Nanobody designs against the CARD-like caspase of Singapore grouper iridovirus

Target, the viral CARD-like caspase (possibly a single domain of it): MYTSNCMLKRRRTFIERSSESTVVGIIKRMQEIGVINRGEACEIMECNPTRADKARRIIDSVRKKGNCACTVFVREIMTMDQELAVLMELE

Starting nanobody (VHH), 117 residues: DVQLVESGGGVVQPGGSLRLSCVASGYSVSNLLLGWYRQAPGKEREKVAHIFYDGSTKYADSAKGRFTISRDESKNTVYLQMNSLRPEDTAAYYCRAIVRGSRGNYWGQGTLVTVSS

This is the structural model for those sequences.
């Protein structure tokens, strides 16, 4: 179980070190799983022009949605981007 | 594909030292994110140390000051020098390689380290 506080500690690394493809993929996965709805996913993608802005918005949105959302977020990173998972100390 | 072969495990008394080796094939170690992990009986696998593409290193708290990860590009090998060994270091030790850009994640078969009187 990963908490909102655990994600706060890892926030900077996620924003600074994530690739465009991982950020976009995570947003898509969070929508597919139901952590965010279609409107939220579209807003993040359309209103945030840079990779870093998208990364900021998705991790902050997940943190606000609670510990279960954070746990799903972590699991998807560990599946999608093992290099980032190591950098974020998620293992 | 990357293949990893660990060696150097054995039985050692508390306070002793061992050097683990992991020979990589299929990729240069300079293009791999390399790490050592361990798993004690009945416990989850845990990270011990990583060495990144630029040569920088990170250690778990349990390893800091006692263990050193290093690599030798000419032998395509990553090492874990383990000093001041304790009974709680007893575990199977695994080498891991992540190909740059997360294009592959590979594990060795492990080498057993036993620390006992």
């Amino acid at each position: 179980m990963y908490t909102s506080n655990c994600m706060l500690k890892r926030r900077r690394t996620f924003i600074e070190r994530s690739s465009e493809s991982t950020v976009v993929g995570i947003i898509k996965r969070m929508q597919e799983i139901g952590v965010i709805n279609r409107g939220e996913a579209c807003e993040i993608m359309e209103c945030n022009p840079t990779r870093a802005d998208k990364a900021r918005r998705i991790i902050d949105s997940v943190r606000k949605k609670g510990n279960c959302a954070c746990t799903v977020f972590v699991r998807e990173i560990m599946t999608m981007d093992q290099e980032l998972a190591v950098l974020m100390e998620l293992e | 594909d990357v293949q990893l072969v660990e060696s150097g495990g054995g039985v050692v008394q508390p306070g002793g030292s061992l050097r683990l080796s992991c020979v990589a094939s299929g990729y240069s170690v300079s293009n791999l994110l390399l790490g050592w992990y361990r798993q004690a009986p009945g416990k989850e696998r845990e990270k011990v140390a990583h060495i990144f593409y630029d040569g920088s290193t990170k250690y778990a708290d349990s390893a800091k000051g006692r263990f050193t990860i290093s690599r030798d590009e000419s032998k395509n090998t990553v090492y874990l020098q383990m000093n001041s060994l304790r009974p709680e270091d007893t575990a199977a030790y695994y080498c891991r390689a992540i190909v740059r850009g997360s294009r592959g994640n590979y594990w060795g078969q492990g080498t057993l380290v036993t620390v006992s009187s």

The site centred on the target's helical residues Q82, E83, V86 and L87, flanked by the loop residues D81, E89 and E91, with M80, S19, S21 and T22 nearby. It offered a small hydrophobic patch among acidic side chains. At the start, the binder's L33, H50 and F52 covered the patch, Y53 and CDR3 met the D81 to E83 stretch, and K58 and R96 formed salt bridges with the target's E89 and E91, respectively.

All structures and binding changes here are a model's predictions, not experimental observations. Numbering runs sequentially along each chain and follows no antibody scheme. Every edit was to the binder, and each design was built on and compared with the best one so far, called the template.

1. I98T, in CDR3, was predicted to diminish binding greatly. In the template, I98 packed against the target's Q82 and E83, while the threonine variant could not be placed on the target with confidence. Threonine keeps the branching of isoleucine but is shorter and polar, so it probably covered the nonpolar stems of those side chains less well.

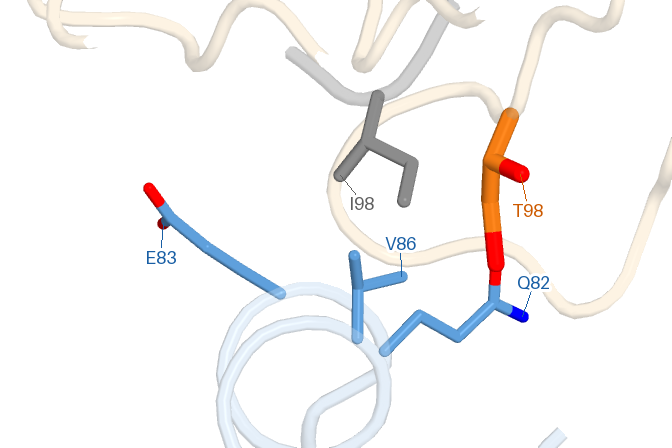
I98T beside the target's Q82, E83 and V86, with the old side chain in gray, the new one in orange and target residues in blue. Here and below, any dashes link polar atoms that lie close in one sampled model; the text counts only contacts that most of the models share.

2. With F52M in CDR2 and R100F in CDR3, computed binding went down sharply. F52 had rested on the target's V86 and L87, whereas R100 only grazed E83. No reliable pose emerged. Trading a flat ring for a flexible methionine on the hydrophobic patch is a plausible cause, but the two edits were not separated.

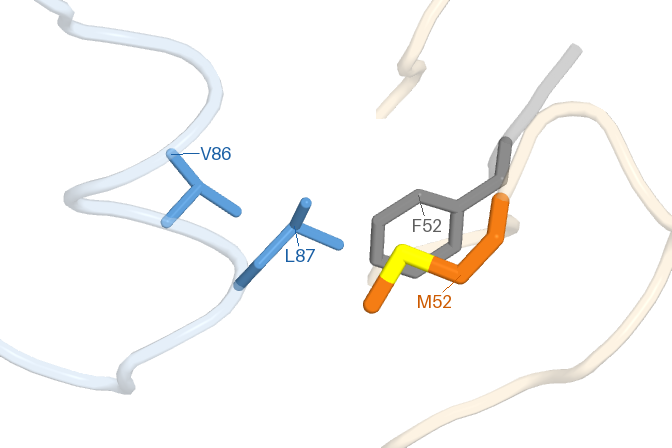
F52M with the target's V86 and L87.

3. K58R in CDR2, together with N105S in CDR3, made the modelled interaction stronger. R58 kept the salt bridge to the target's E89, packed against that residue and added hydrogen bonds to the backbone of V86 and L87, as arginine's broad guanidinium group allows. Where N105 had only packed on the target's Q82, S105 hydrogen-bonded to it through both backbone and side chain.

Elsewhere, the binder's R96 gained a hydrogen bond to Q82, and its R103 bonded to the target's S19 and S21. The binder's S102 gave up hydrogen bonds to D81 and the E83 backbone, and L33 stopped packing on E83. Either edit or both could explain the net gain, and both entered the template.

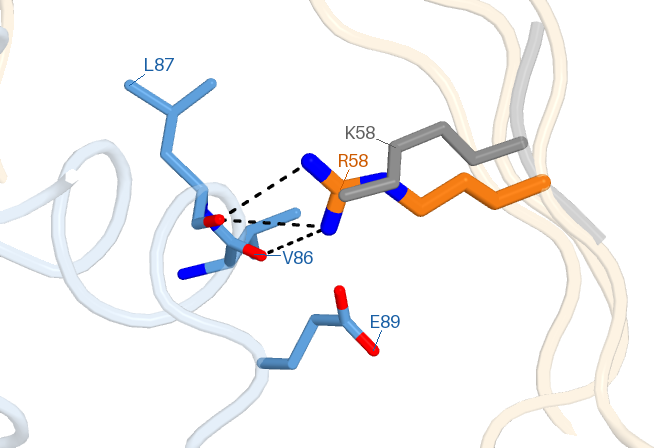
K58R with the target's V86, L87 and E89.

4. The pair R58D and S105D was predicted to diminish binding severely. The complex was too uncertain for its contacts to be read. One aspartate replaced the partner of the target's E89, and the other replaced a partner of Q82, between the acidic D81 and E83. Charge repulsion is a reasonable inference at either position.

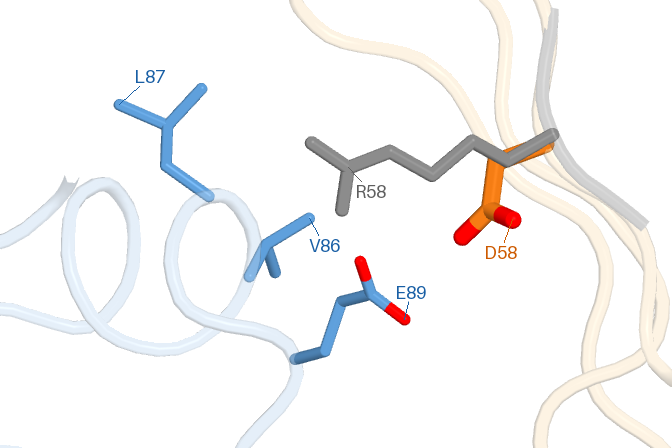
R58D with the target's V86, L87 and E89, the variant laid onto the earlier design's pose.

5. After R58Q alone, the modelled interaction got weaker. Glutamine merely brushed the target's V86 and E89, losing arginine's salt bridge, packing and backbone hydrogen bonds. The binder's R103 also exchanged its bonds to S19 and T22 for one to the M80 backbone. Polarity alone seemed insufficient at position 58, which apparently needed length and positive charge.

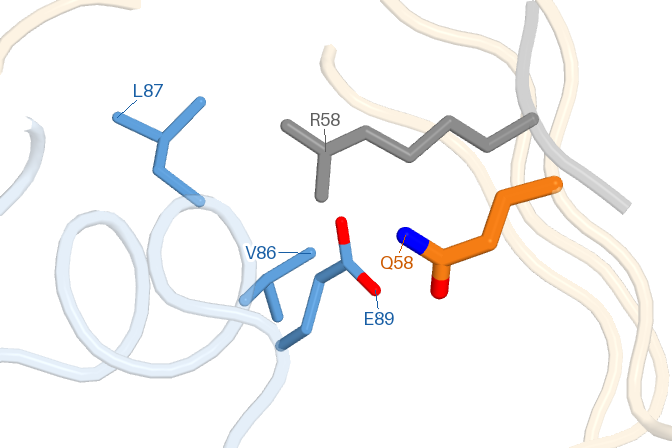
R58Q with the target's V86, L87 and E89.

6. Computed binding fell a long way with F52S and S105D, and the model found no convincing pose. Serine is too small and polar to replace the ring that lay on the target's V86 and L87, while aspartate again put an acid where S105 had bonded to Q82. Both changes looked unfavorable, though their shares of the loss are unknown.

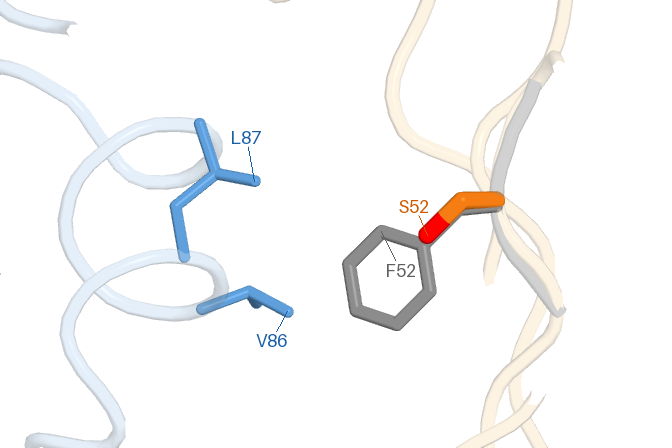
F52S with the target's V86 and L87, the variant laid onto the earlier design's pose.

7. R103K, in CDR3, was predicted to boost binding. Lysine kept arginine's hydrogen bonds to the target's S19 and S21, its packing on D81 and its backbone-to-backbone bond with Q82. It dropped the hydrogen bond to T22 and the packing on M80, so the contacts do not explain the gain. A slimmer cation may simply have fitted better. K103 joined the template.

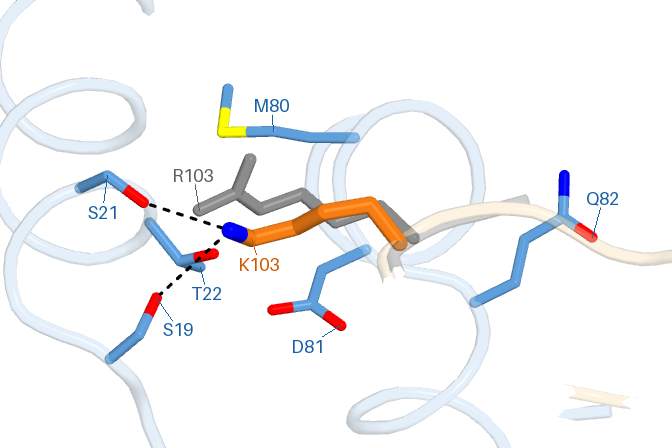
R103K with the target's S19, S21, T22, M80, D81 and Q82.

8. K103H with S105T left the modelled interaction much weaker. H103 still packed on the target's D81 but lost the hydrogen bonds to S19, S21 and the Q82 backbone. T105 packed on Q82 where serine had hydrogen-bonded, and the binder's Y53 gained packing on E83. Histidine is shorter than lysine and mostly neutral, and threonine's extra methyl may have misdirected its hydroxyl, so either could have loosened the loop's hold.

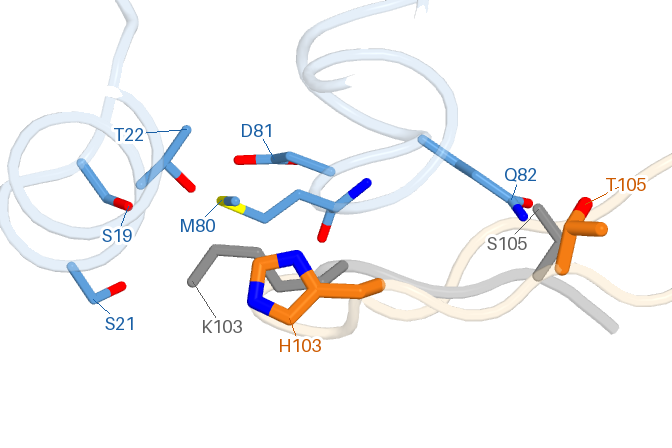
K103H and S105T with the target's S19, S21, T22, M80, D81 and Q82.

9. For R96Y, at the base of CDR3, computed binding went down steeply. R96 had linked two parts of the site, hydrogen-bonding to the target's Q82 and forming a salt bridge with E91. The variant had no dependable pose. A neutral, rigid tyrosine cannot supply that charge pairing, which likely contributed to the loss.

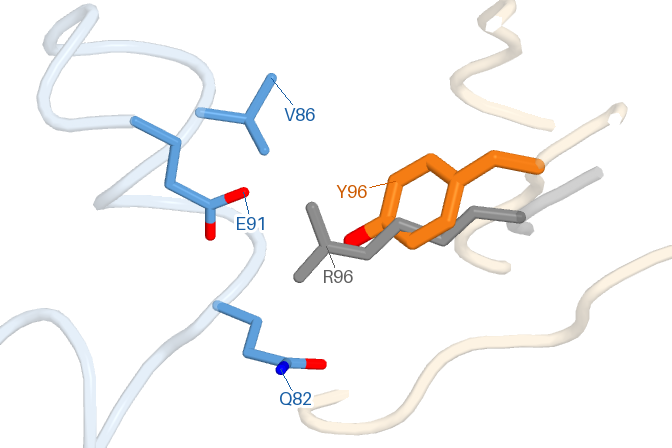
R96Y with the target's Q82, V86 and E91.

10. Y53W, in CDR2, was predicted to diminish binding. The tyrosine had hydrogen-bonded to the target's E83, but tryptophan made only glancing contact with it. A larger ring was no substitute, suggesting that the useful feature was a hydroxyl held within reach of the carboxylate.

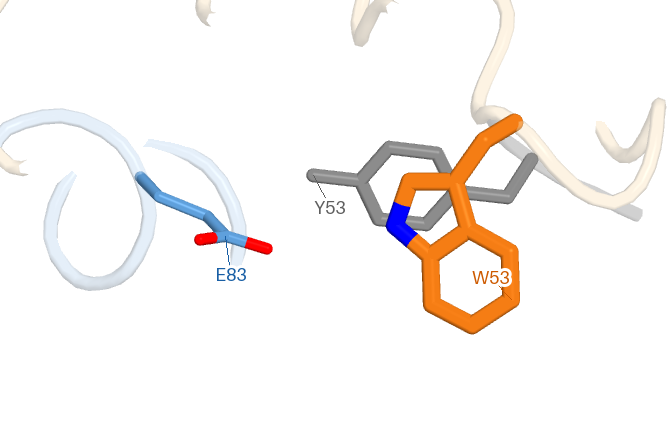
Y53W with the target's E83.

11. The modelled interaction weakened with I98V. Valine still packed on the target's E83 but no longer on Q82, and the binder's R58 lost its hydrogen bond to the V86 backbone. The loss was smaller than with threonine in design 1, albeit on a different template, which suggests that both nonpolar character and isoleucine's extra carbon mattered.

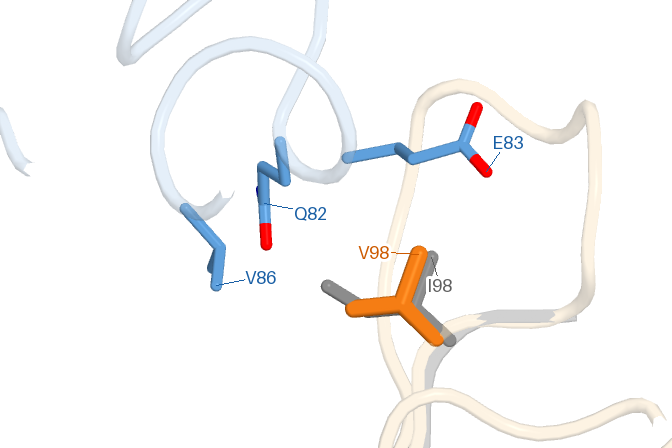
I98V with the target's Q82, E83 and V86.

12. Combining I98R and S105L sent computed binding far down. No pose could be trusted. Arginine put a long, charged side chain where isoleucine had packed on the target's Q82 and E83, and leucine removed the hydroxyl that S105 offered to Q82. Neither edit was isolated, but a positive charge near acidic residues was not enough to make up for the changes.

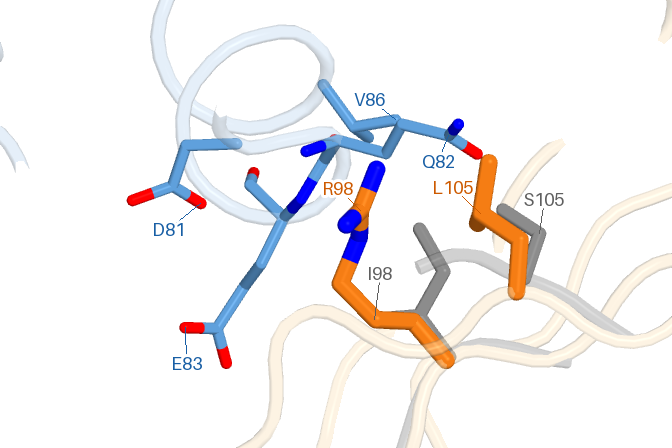
I98R and S105L with the target's D81, Q82, E83 and V86, the variant laid onto the earlier design's pose.

13. L33G in CDR1, paired with S105G, was predicted to diminish binding heavily, and the nanobody's placement became uncertain. The glycines removed the leucine that packed on the target's V86 and the serine side chain that bonded to Q82. Glycine also frees the backbone, so lost contacts and added flexibility may both have played a part.

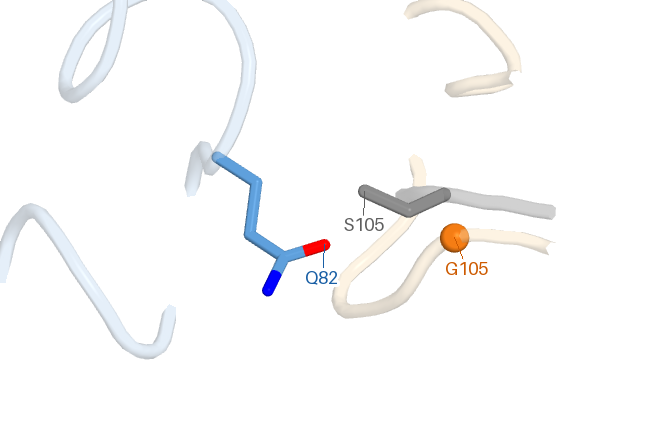
S105G with the target's Q82.

14. With Y53V and G104L, the modelled interaction got weaker. V53 made no lasting contact, forfeiting tyrosine's hydrogen bond to the target's E83. In CDR3, L104 only skimmed T79 and Q82, little more than glycine had done, and the neighboring K103 lost its bond to the target's S19. The result agreed with a need for the hydroxyl at 53, although the leucine may have contributed.

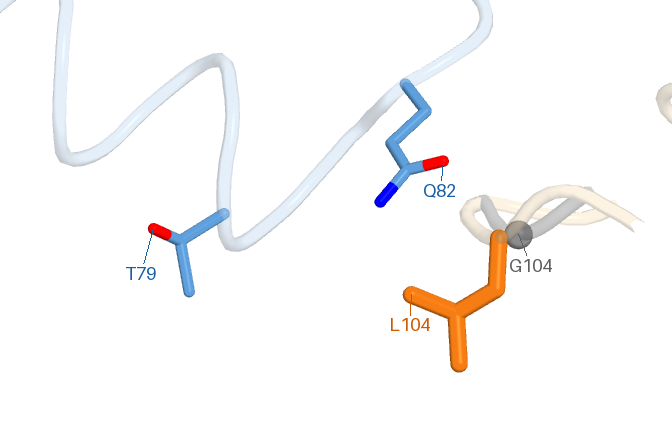
G104L with the target's T79 and Q82.

15. Computed binding went up with S28T in CDR1 and G104E in CDR3. Residue 28 had no steady contact before or after, and E104, like the glycine, only grazed the target's Q82. The new contact was next door, where the binder's K103 formed a salt bridge with the target's D81. Replacing glycine may have steadied the loop, but the effect appeared indirect and cannot be assigned to one edit. Both were carried into the template.

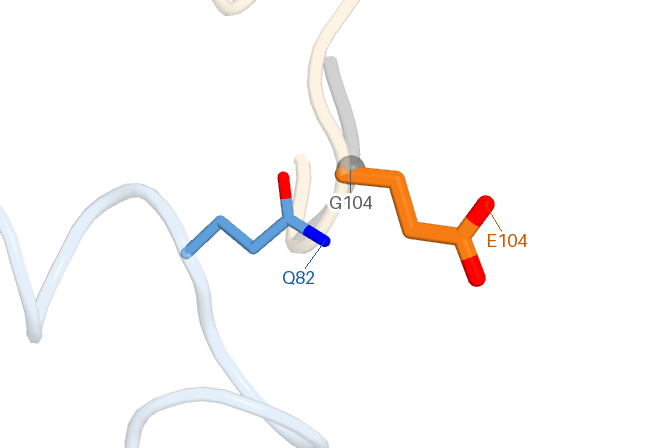
G104E with the target's Q82.

16. I98Y made the modelled interaction far weaker. In place of isoleucine's packing on the target's Q82 and E83, there was no credible pose to inspect. Since smaller side chains had also fared worse, this position seemed to need a close match in shape, with a tyrosine ring probably too bulky.

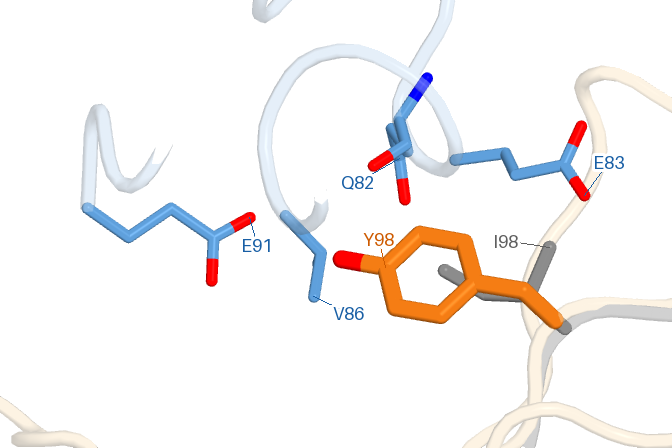
I98Y with the target's Q82, E83, V86 and E91, the variant laid onto the earlier design's pose.

17. Y53L and K103M together were predicted to diminish binding substantially. L53 scarcely reached the target's E83, losing the hydrogen bond. M103 packed on M80 and kept a backbone bond to Q82, but lysine's contacts with S19, S21 and D81 were gone. Methionine has similar length without the charged amine, which points to the amine's value, although the edit at 53 clouds that reading.

Other binder residues shifted too. K47 lost a hydrogen bond to the target's E91 backbone, G101 lost its backbone bond to E83, and R58 stopped packing on E89, while L33 regained packing on E83.

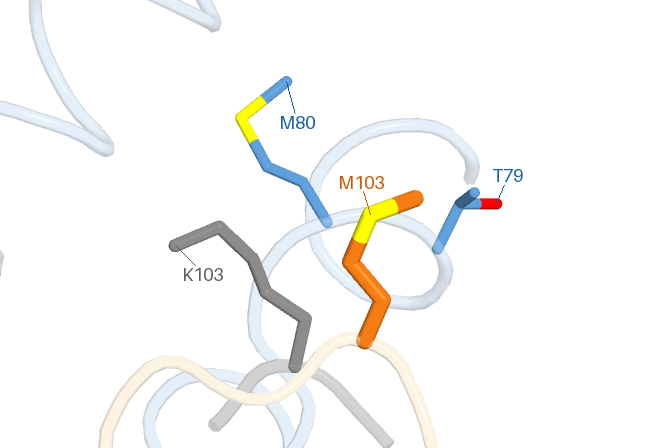
K103M with the target's T79 and M80, the old binder laid onto the new pose.

18. Under L33F and the CDR3 edit V99L, computed binding dropped markedly. F33 packed on the target's V86 as leucine had, and residue 99 stayed at the fringe of E83. The binder's I98 gained packing on V86, while K103 lost its salt bridge with D81. The larger side chains may have nudged CDR3, but these modest contact changes do not account well for so large a loss.

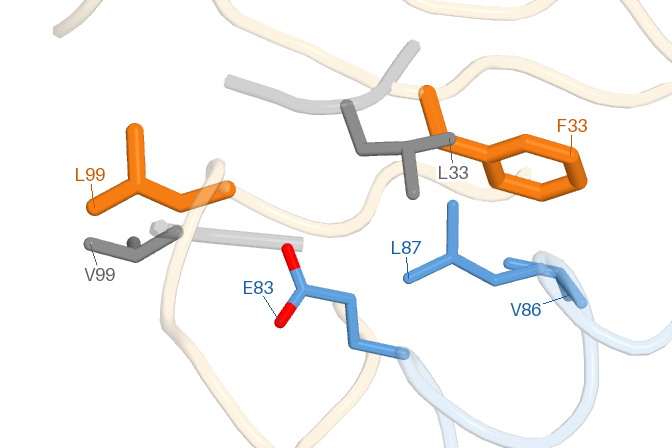
L33F and V99L with the target's E83, V86 and L87.

19. R96Y, this time with S102G in CDR3, was predicted to diminish binding greatly. Y96 packed on the target's V86 instead of bonding to Q82 and E91, and the binder's S105 lost its hydrogen bonds to Q82 as well. Residue 102 touched D81 and E83 only lightly in either form. Because R96Y alone had caused a large loss in design 9, it was the likelier cause here.

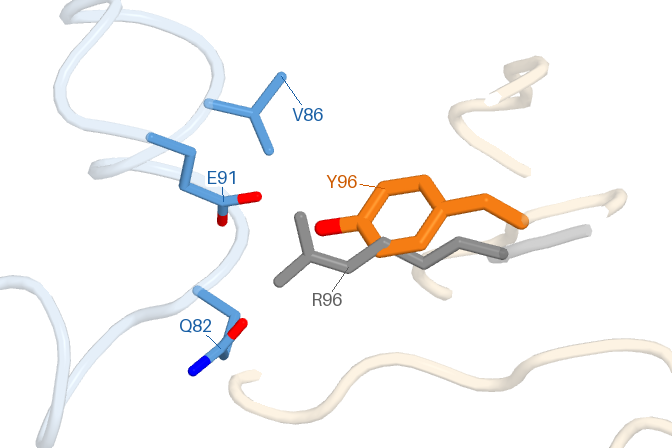
R96Y with the target's Q82, V86 and E91.

The best design overall was design 15, which carried S28T, K58R, R103K, G104E and N105S. It was predicted to bind far more strongly than the starting nanobody, with moderate confidence in the modelled interface.

Its sequence: DVQLVESGGGVVQPGGSLRLSCVASGYTVSNLLLGWYRQAPGKEREKVAHIFYDGSTRYADSAKGRFTISRDESKNTVYLQMNSLRPEDTAAYYCRAIVRGSKESYWGQGTLVTVSS

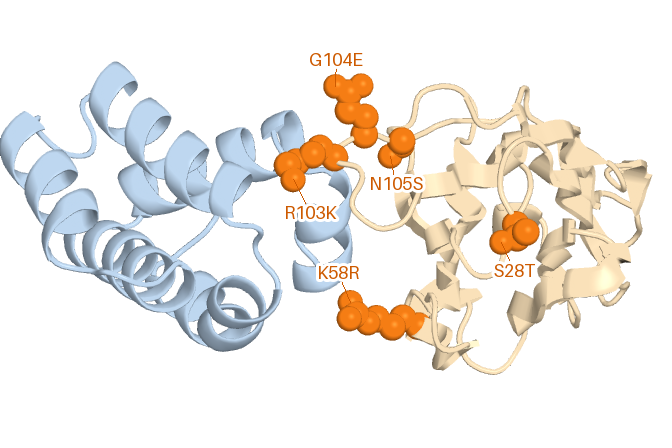
The whole final complex, with the target in pale blue, the binder in pale orange and the side chains that differ from the start as orange spheres.

For this target, the predictions favor long, positively charged side chains at the acidic edges of the site. The binder's R58 paired with the target's E89 and reached the V86 backbone, R96 linked E91 to Q82, and K103 joined D81, S19 and S21. Lysine did better than arginine at 103. They also favor keeping hydroxyls at Y53, for the target's E83, and at S105, for Q82, although serine at 105 was never changed alone. The binder's Y37 and K47 bonded to E91, and its G101 backbone to E83, but these positions were not tested.

In the middle of the site, the predictions favor closely fitted hydrophobic side chains: the binder's L33 and F52, alongside the unedited H50, over the V86 and L87 patch, and I98 against Q82 and E83. The evidence was firmest for I98, where smaller, polar and aromatic replacements each lowered computed binding. Positions 33 and 52 were edited only in pairs.

The changes to avoid are removing the positive charge at 58, 96 or 103, losing the tyrosine at 53, resizing the central hydrophobic residues, and placing acids at 58 or 105. An acid was tolerated at 104, which hardly met the target, so the predictions favor matching charge most carefully where a side chain actually reaches the surface.